# Reshaping a minibinder's interface with CutC

The target is the PF03932 family protein CutC from Fusibacter, possibly a single domain of it, and the starting design is a 73-residue minibinder.

Target sequence: MIIREACIGSFEMACIAEQNGADRLEVCERLDIGGVTPSLEMLIMTRQKIKIPLVAIIRPRGGDFIYTPSEFDGMLKRIERCKVLSYNGIAVGTLTRHGEIDKSYMKAVMEATEGMEVTFHMAFDACKDMFESMDFLKEIGVKRILTKGGKLSAFKNIDQIRTLNLASKDEIIIMPGGGVTKDNYLELIEKTGVFEVHGTKIV

Starting design: GDDDDEEAKIIKELLIEVLEMLKKNKGKNPEKIELLISKFEKLLARLKEAGGDNEDVRKLEKEFEAIIERRRR

Structure prediction before any mutation:
Amino acid sequence: MIIREACIGSFEMACIAEQNGADRLEVCERLDIGGVTPSLEMLIMTRQKIKIPLVAIIRPRGGDFIYTPSEFDGMLKRIERCKVLSYNGIAVGTLTRHGEIDKSYMKAVMEATEGMEVTFHMAFDACKDMFESMDFLKEIGVKRILTKGGKLSAFKNIDQIRTLNLASKDEIIIMPGGGVTKDNYLELIEKTGVFEVHGTKIV
Amino acid sequence: GDDDDEEAKIIKELLIEVLEMLKKNKGKNPEKIELLISKFEKLLARLKEAGGDNEDVRKLEKEFEAIIERRRR
Repeated sequence: MIIREACIGSFEMACIAEQNGADRLEVCERLDIGGVTPSLEMLIMTRQKIKIPLVAIIRPRGGDFIYTPSEFDGMLKRIERCKVLSYNGIAVGTLTRHGEIDKSYMKAVMEATEGMEVTFHMAFDACKDMFESMDFLKEIGVKRILTKGGKLSAFKNIDQIRTLNLASKDEIIIMPGGGVTKDNYLELIEKTGVFEVHGTKIV
Repeated sequence: GDDDDEEAKIIKELLIEVLEMLKKNKGKNPEKIELLISKFEKLLARLKEAGGDNEDVRKLEKEFEAIIERRRR
């Protein structure tokens, strides 16, 4: 079964994406800077109107993924809100200044998200060693990795995405994004073996 | 348990914030108002099932009913 996750930045986009056949939504605001945590109002309106599964991005600002303790505490509070609001999952990514996954932060995220699915988002593409990072994410129970496979669009990184998918050994879902659309996602699936895809134009 | 008490605290905070949204949007976006009313009622029901009927719940419910009564007028 193929899953198309639509990345949406407004309540209106959410309604359109569901109407167009999306299987899941990633709910964001400020898509112009890559998506940040939606307002409480947007979280509520979307959850009340939309019937398909919802994933909320947990990202307090644009820029890097290296968060202060104060910023991270705020992220944990937003995760708890999403849980109470009956969101199906969250998308998050935290790194150290050395290009490694912040292990202590991610363990705290997994504890806070009990009962929800966790997607590690495109912060993954900034990891120094993608395979070592994937092994850690598997170990702590992350459900899915959103990745371009590198610095460029997903179609420029087909070989890397395929290699990541094989190395996942079906223990974590590799979900390509970045230039993946309703017009090309079947080609990407055929070439990489993935079964979940993500995009703003995926439906 | 302690997790249930923390959930109830979060729900109470959310109910307060939803009431503020209802006040702020009075007479404006009717679809938004309907969705907010629906969320308030669902959260309130969860809180009542978990903790029963107490003073905090009755205060929230009374404030909500006052807002709904003004909307109907």

All structures here are models, and every effect on binding is a computed estimate that no experiment has tested.

The binder lays its first two helices against a mostly helical face of CutC. On helix 1, I10, L14 and M21 cover a patch that includes the target's L40, I44, V84 and L85, while E17 pairs with target R81. On helix 2, L35 rests against the target's F11, M45 and Q48. Around it, binder E31 and K32 form salt bridges to target K49 and E41, binder S38 and K39 hydrogen-bond to target Q48, and binder R46 reaches the backbone of target V84.

Each mutant is built on and compared with the reference, the best design so far, beginning with this one.

## 1. K32M and R46I

With these replacements in helix 2, predicted affinity falls sharply, and the mutant has no reliable pose. Methionine cannot reproduce K32's salt bridge to target E41, nor can an isoleucine side chain supply R46's hydrogen bond to the target's V84 backbone. Either loss could be responsible.

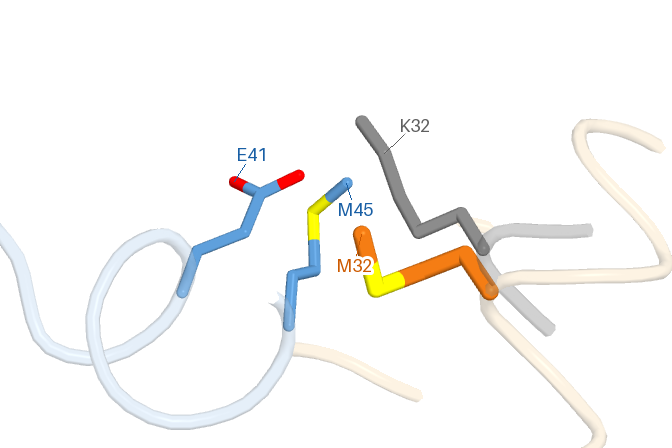
Binder K32M near target E41 and M45, with the old side chain gray, the new one orange and target residues blue. In every panel, a dashed line is a polar contact in that particular model; the text counts only contacts that most of the models share.

## 2. E17Q and K42T

The modelled interface deteriorates. On helix 1, Q17 still lies against target L40, but the neutral amide gives up the salt bridge to target R81. On helix 2, K42 only grazes target Q48, and threonine makes no lasting contact. The lost charge pair is the more visible change, though its effect cannot be separated from that of K42T.

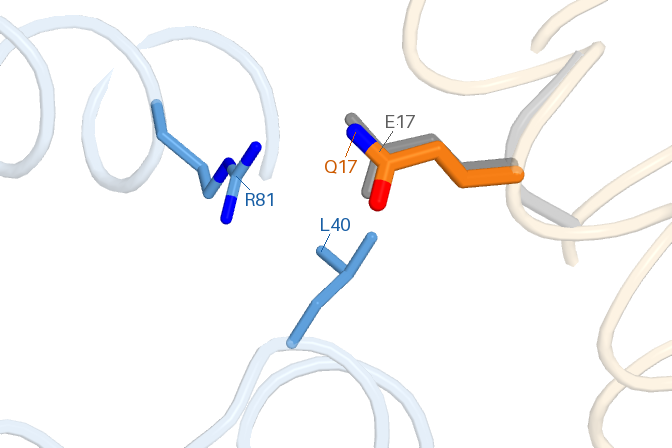
Binder E17Q beside target L40 and R81.

## 3. E6L

Predicted affinity is essentially unchanged, and the starting design remains the reference. E6, early in helix 1, has no persistent partner, and leucine merely brushes target E80. A hydrophobic group probably buries too little at this acidic edge to matter.

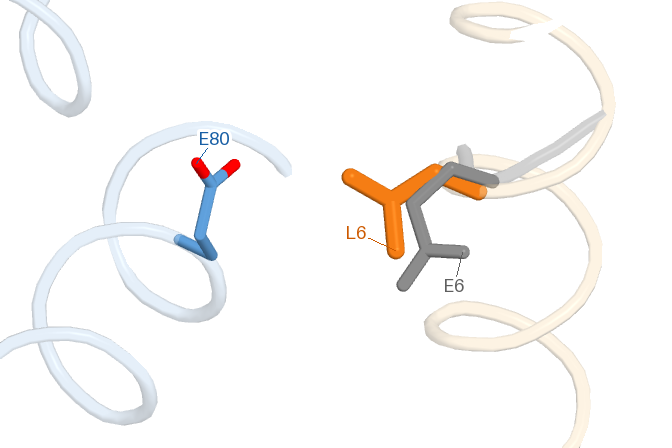
Binder E6L near target E80.

## 4. E31D and L35R

This pair brings a large fall in predicted affinity, leaving no dependable pose. Aspartate shortens the helix 2 side chain that reaches target K49. Arginine puts a positive charge where leucine sits against the target's F11, M45 and Q48. Burying that charge would plausibly be costly, but the shortened acid may contribute too.

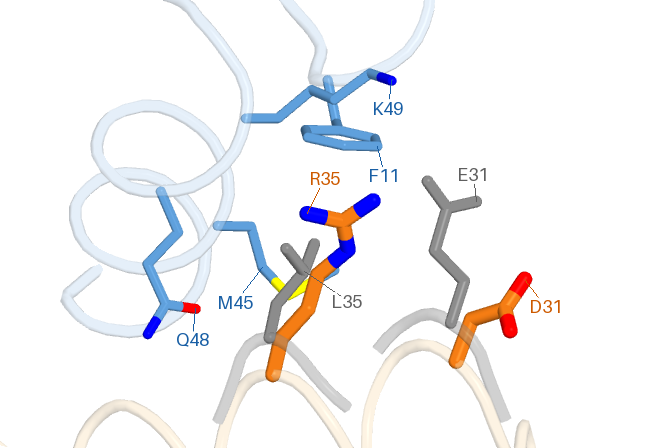
Binder L35R and E31D with target F11, M45, Q48 and K49.

## 5. E31K

The modelled interface deteriorates severely. The salt bridge to target K49 disappears, and the new lysine finds no stable partner. Further along helix 2, K39 loses its hydrogen bond to target Q48. Reversing the charge turns attraction to target K49 into likely repulsion, which may unsettle this stretch of the helix.

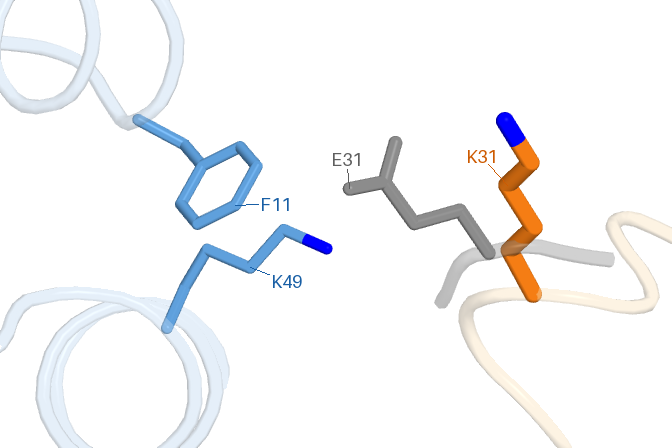
Binder E31K near target F11 and K49.

## 6. K42Y

Tyrosine here lowers predicted affinity steeply. The helix 2 lysine only skims target Q48, and the ring makes an equally faint contact with S86 in a target loop. Elsewhere, binder M21 leaves target I44 and binder S38 loses its hydrogen bond to target Q48. Such scattered losses suggest that the bulky ring shifts how both helices sit.

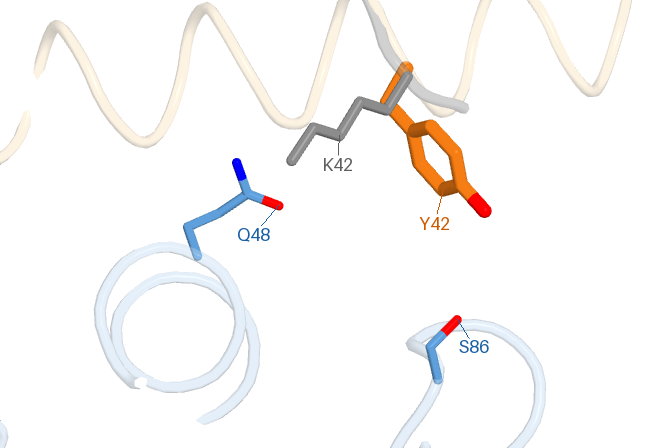
Binder K42Y with target Q48 and S86.

## 7. L43I

Predicted affinity drops a long way, and the mutant cannot be placed with confidence. L43, on helix 2, hardly reaches target V84, so its direct contacts do not explain the result. Isoleucine branches next to the backbone and might disturb the binder's own helix packing.

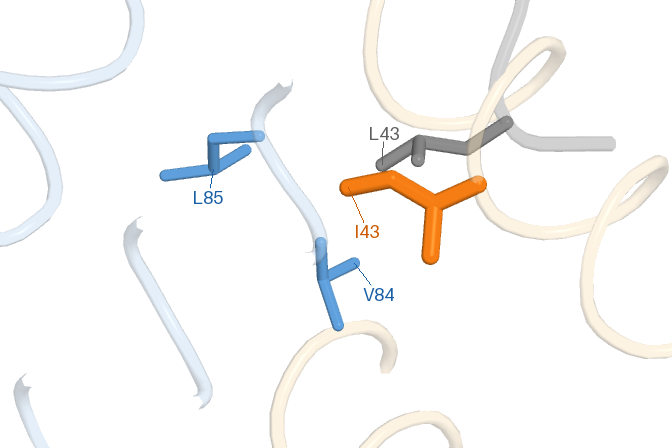
Binder L43I near target V84 and L85.

## 8. L14F

The modelled interface deteriorates greatly. Phenylalanine meets the same target residues as this helix 1 leucine: L40, R81, V84 and L85. Around it, binder V18 and L36 gain contacts with target I44 and M45, but the E17 salt bridge breaks, and binder M21 and K32 lose their packing against target L40 and E41, respectively. The ring seems too large for the site, forcing its neighbours to rearrange.

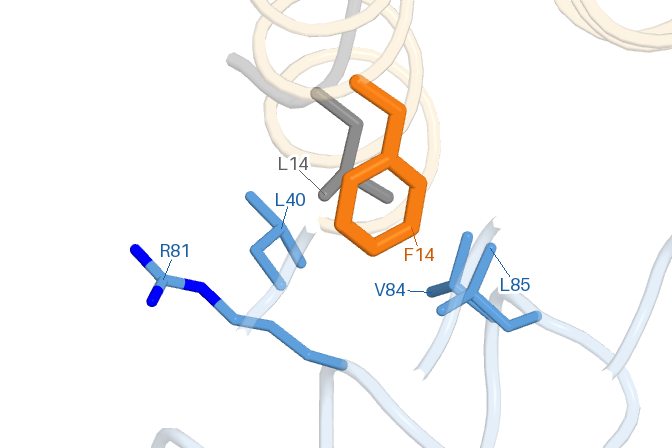
Binder L14F among target L40, R81, V84 and L85.

## 9. I10T and L36F

Predicted affinity rises, and this mutant becomes the reference. On helix 1, threonine keeps isoleucine's contact with target V84 and adds target E80, where a small polar group may be more comfortable. On helix 2, L36 scarcely reaches target I44, whereas phenylalanine settles against both I44 and E41, apparently filling spare room.

The gain comes even though binder M21 leaves target I44, binder L35 leaves target F11, the E31 salt bridge opens, and binder D3 approaches the like-charged target E114. Neither replacement can be credited alone.

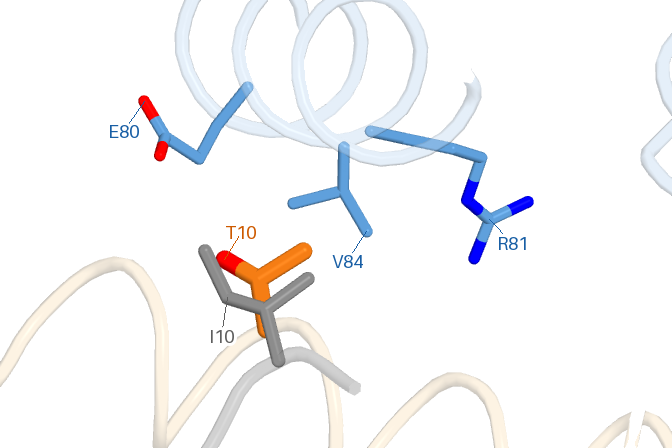
Binder I10T with target E80, R81 and V84.

## 10. T10M

With methionine at position 10, predicted affinity falls. The longer side chain retains target E80 and V84 and extends to target K77 and R81. Binder E31 and S38 recover their polar bonds, and binder F36 reaches target M45. These added contacts do not account for the decline, although a flexible hydrophobic chain may be poorly suited to such charged surroundings.

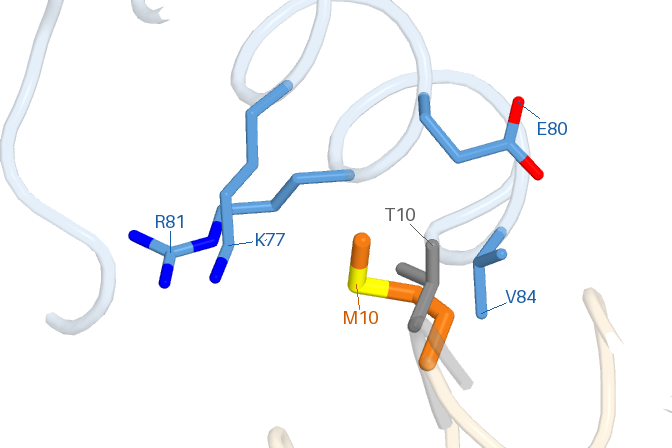
Binder T10M with target K77, E80, R81 and V84.

## 11. I11P and R46I

The modelled interface deteriorates drastically, with no trustworthy pose remaining. In the reference, binder I11 and R46 both lie against target V84, and R46 also hydrogen-bonds to its backbone. Proline is likely to distort helix 1, while isoleucine removes the hydrogen-bonding side chain from helix 2. Either could be enough.

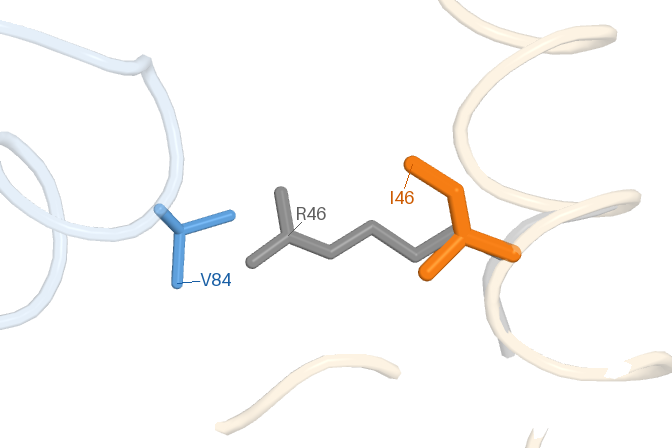
Binder R46I near target V84, with the mutant laid onto the earlier design's pose.

## 12. R46V

On its own, this replacement causes a large fall in predicted affinity and again leaves the pose uncertain. Valine has neither arginine's reach nor its hydrogen-bond donors. Together with the R46I mutants, this suggests that the link to the target's V84 backbone anchors helix 2, though the poor helix propensity of these branched residues could also contribute.

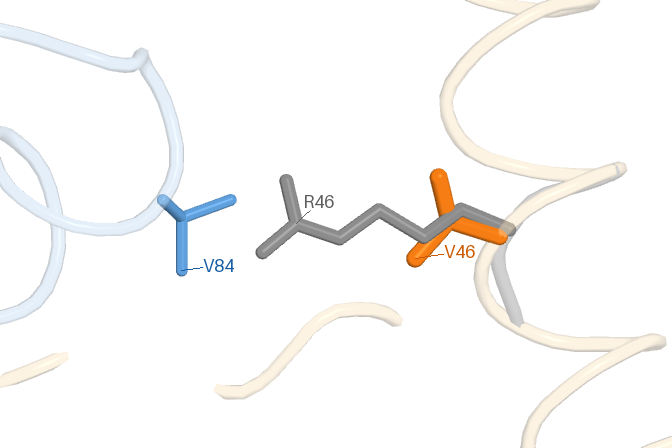
Binder R46V near target V84, with the mutant overlaid on the earlier design's pose.

## 13. L14I

The modelled interface improves, and I14 joins T10 and F36 in the reference. Isoleucine keeps the target's L40, V84 and L85 but lets go of R81, which binder T10 now touches. Given the result with phenylalanine, this site appears to favor a compact aliphatic side chain, with the position of the branch refining the fit.

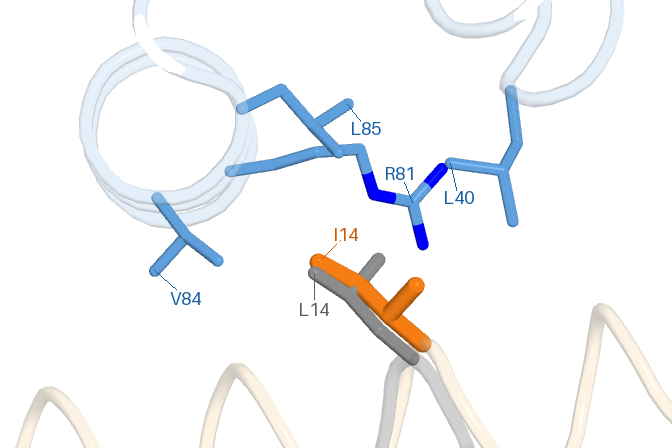
Binder L14I among target L40, R81, V84 and L85.

## 14. K39E

Predicted affinity holds about level, so the replacement is not kept. In the current reference, this helix 2 lysine rests only on target I44. Glutamate adds target L85 and hydrogen-bonds to target Q48, as binder S38 now does too. Meanwhile, binder T10 and L35 lose target R81 and I44, respectively. The tolerance of charge reversal suggests that lysine's positive charge contributes little here.

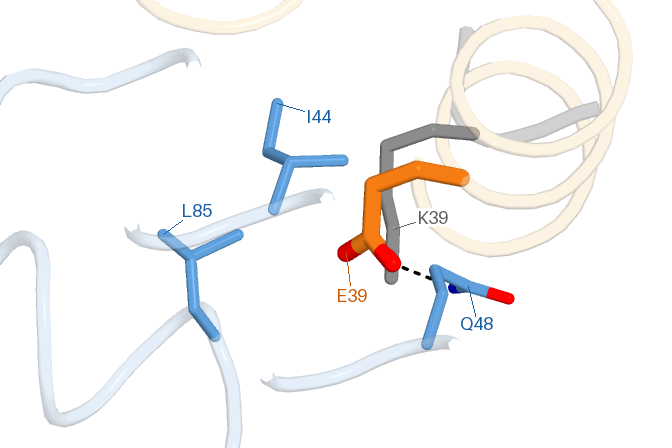
Binder K39E with target I44, Q48 and L85.

## 15. E17A and L35V

The modelled interface is neither better nor worse, and the reference stands. Alanine gives up the salt bridge to target R81 and only grazes target L40. Valine keeps target M45 and Q48 but no longer reaches I44. Elsewhere, binder K39 gains target L85, binder T10 loses target R81, and binder D3 moves away from target E114.

Compensation is possible, but the E17 salt bridge looks dispensable in this setting, which cautions against blaming E17Q alone for mutant 2.

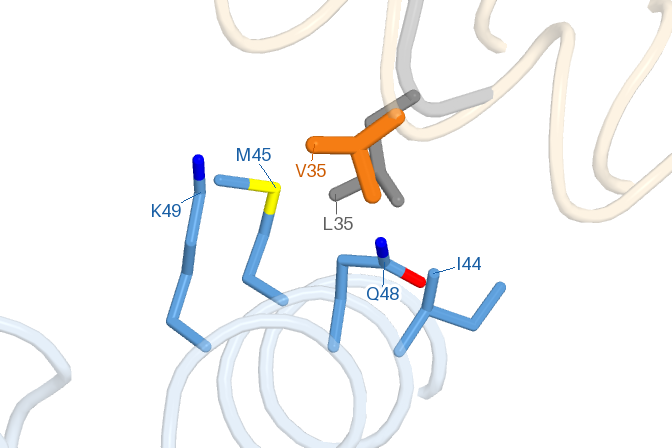
Binder L35V with target I44, M45, Q48 and K49.

## 16. K39M

Predicted affinity rises, and M39 enters the reference. Where lysine touches only target I44, methionine lies across the target's I44, R47, Q48 and L85. Along helix 2, E31 regains its salt bridge, S38 regains its hydrogen bond, and L35 trades target I44 for F11. Binder T10 loses target R81.

Since lysine and glutamate perform alike here, the likely advantage is a long, uncharged chain that covers hydrophobic surface without burying a charge.

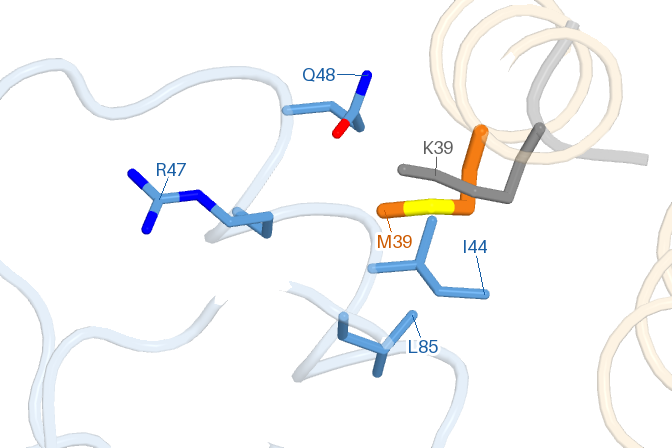
Binder K39M with target I44, R47, Q48 and L85.

## 17. M21L

There is no appreciable change in predicted affinity, and methionine stays. The shorter leucine on helix 1 keeps target E41 but loses target L40, while binder I14 picks up target R81. The position seems to tolerate a modest change in hydrophobic shape.

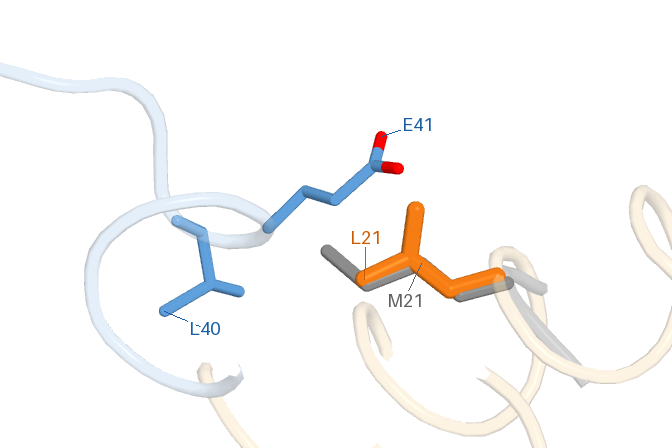
Binder M21L beside target L40 and E41.

## What this target wants from a binder

The best design overall is mutant 16, which carries I10T, L14I, L36F and K39M. Its modelled interface is confidently placed, and its predicted affinity is far above that of the starting design.

Final design: GDDDDEEAKTIKEILIEVLEMLKKNKGKNPEKIELFISMFEKLLARLKEAGGDNEDVRKLEKEFEAIIERRRR

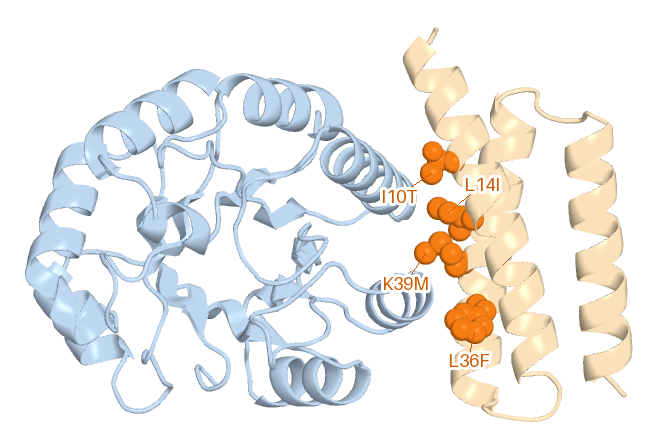
The final complex, with the target pale blue, the binder pale orange and side chains that differ from the start shown as orange spheres.

The predictions favor a closely fitted hydrophobic centre. Binder position 14 suits a compact aliphatic residue, best of those tried isoleucine, against target L40, V84 and L85. Position 39 prefers methionine to lysine or glutamate over target I44 and L85. Phenylalanine at 36, against target E41, I44 and M45, is favored together with threonine at 10, beside target E80 and V84. Binder position 35 is probably best kept aliphatic over target M45, and position 43 should remain leucine.

Around this centre, the models favor arginine at 46 to reach the target's V84 backbone, and glutamate at 31 facing target K49. Binder positions 6 and 21 look more forgiving, as may 17.

The predictions argue against aromatic rings at 14 and 42, lysine at 31, methionine at 10, and β-branched residues at 43 and 46. Proline at 11 and arginine at 35 are also suspect, though each appears only alongside another replacement. Throughout, a side chain's shape and charge seem to matter more than how many target residues it touches.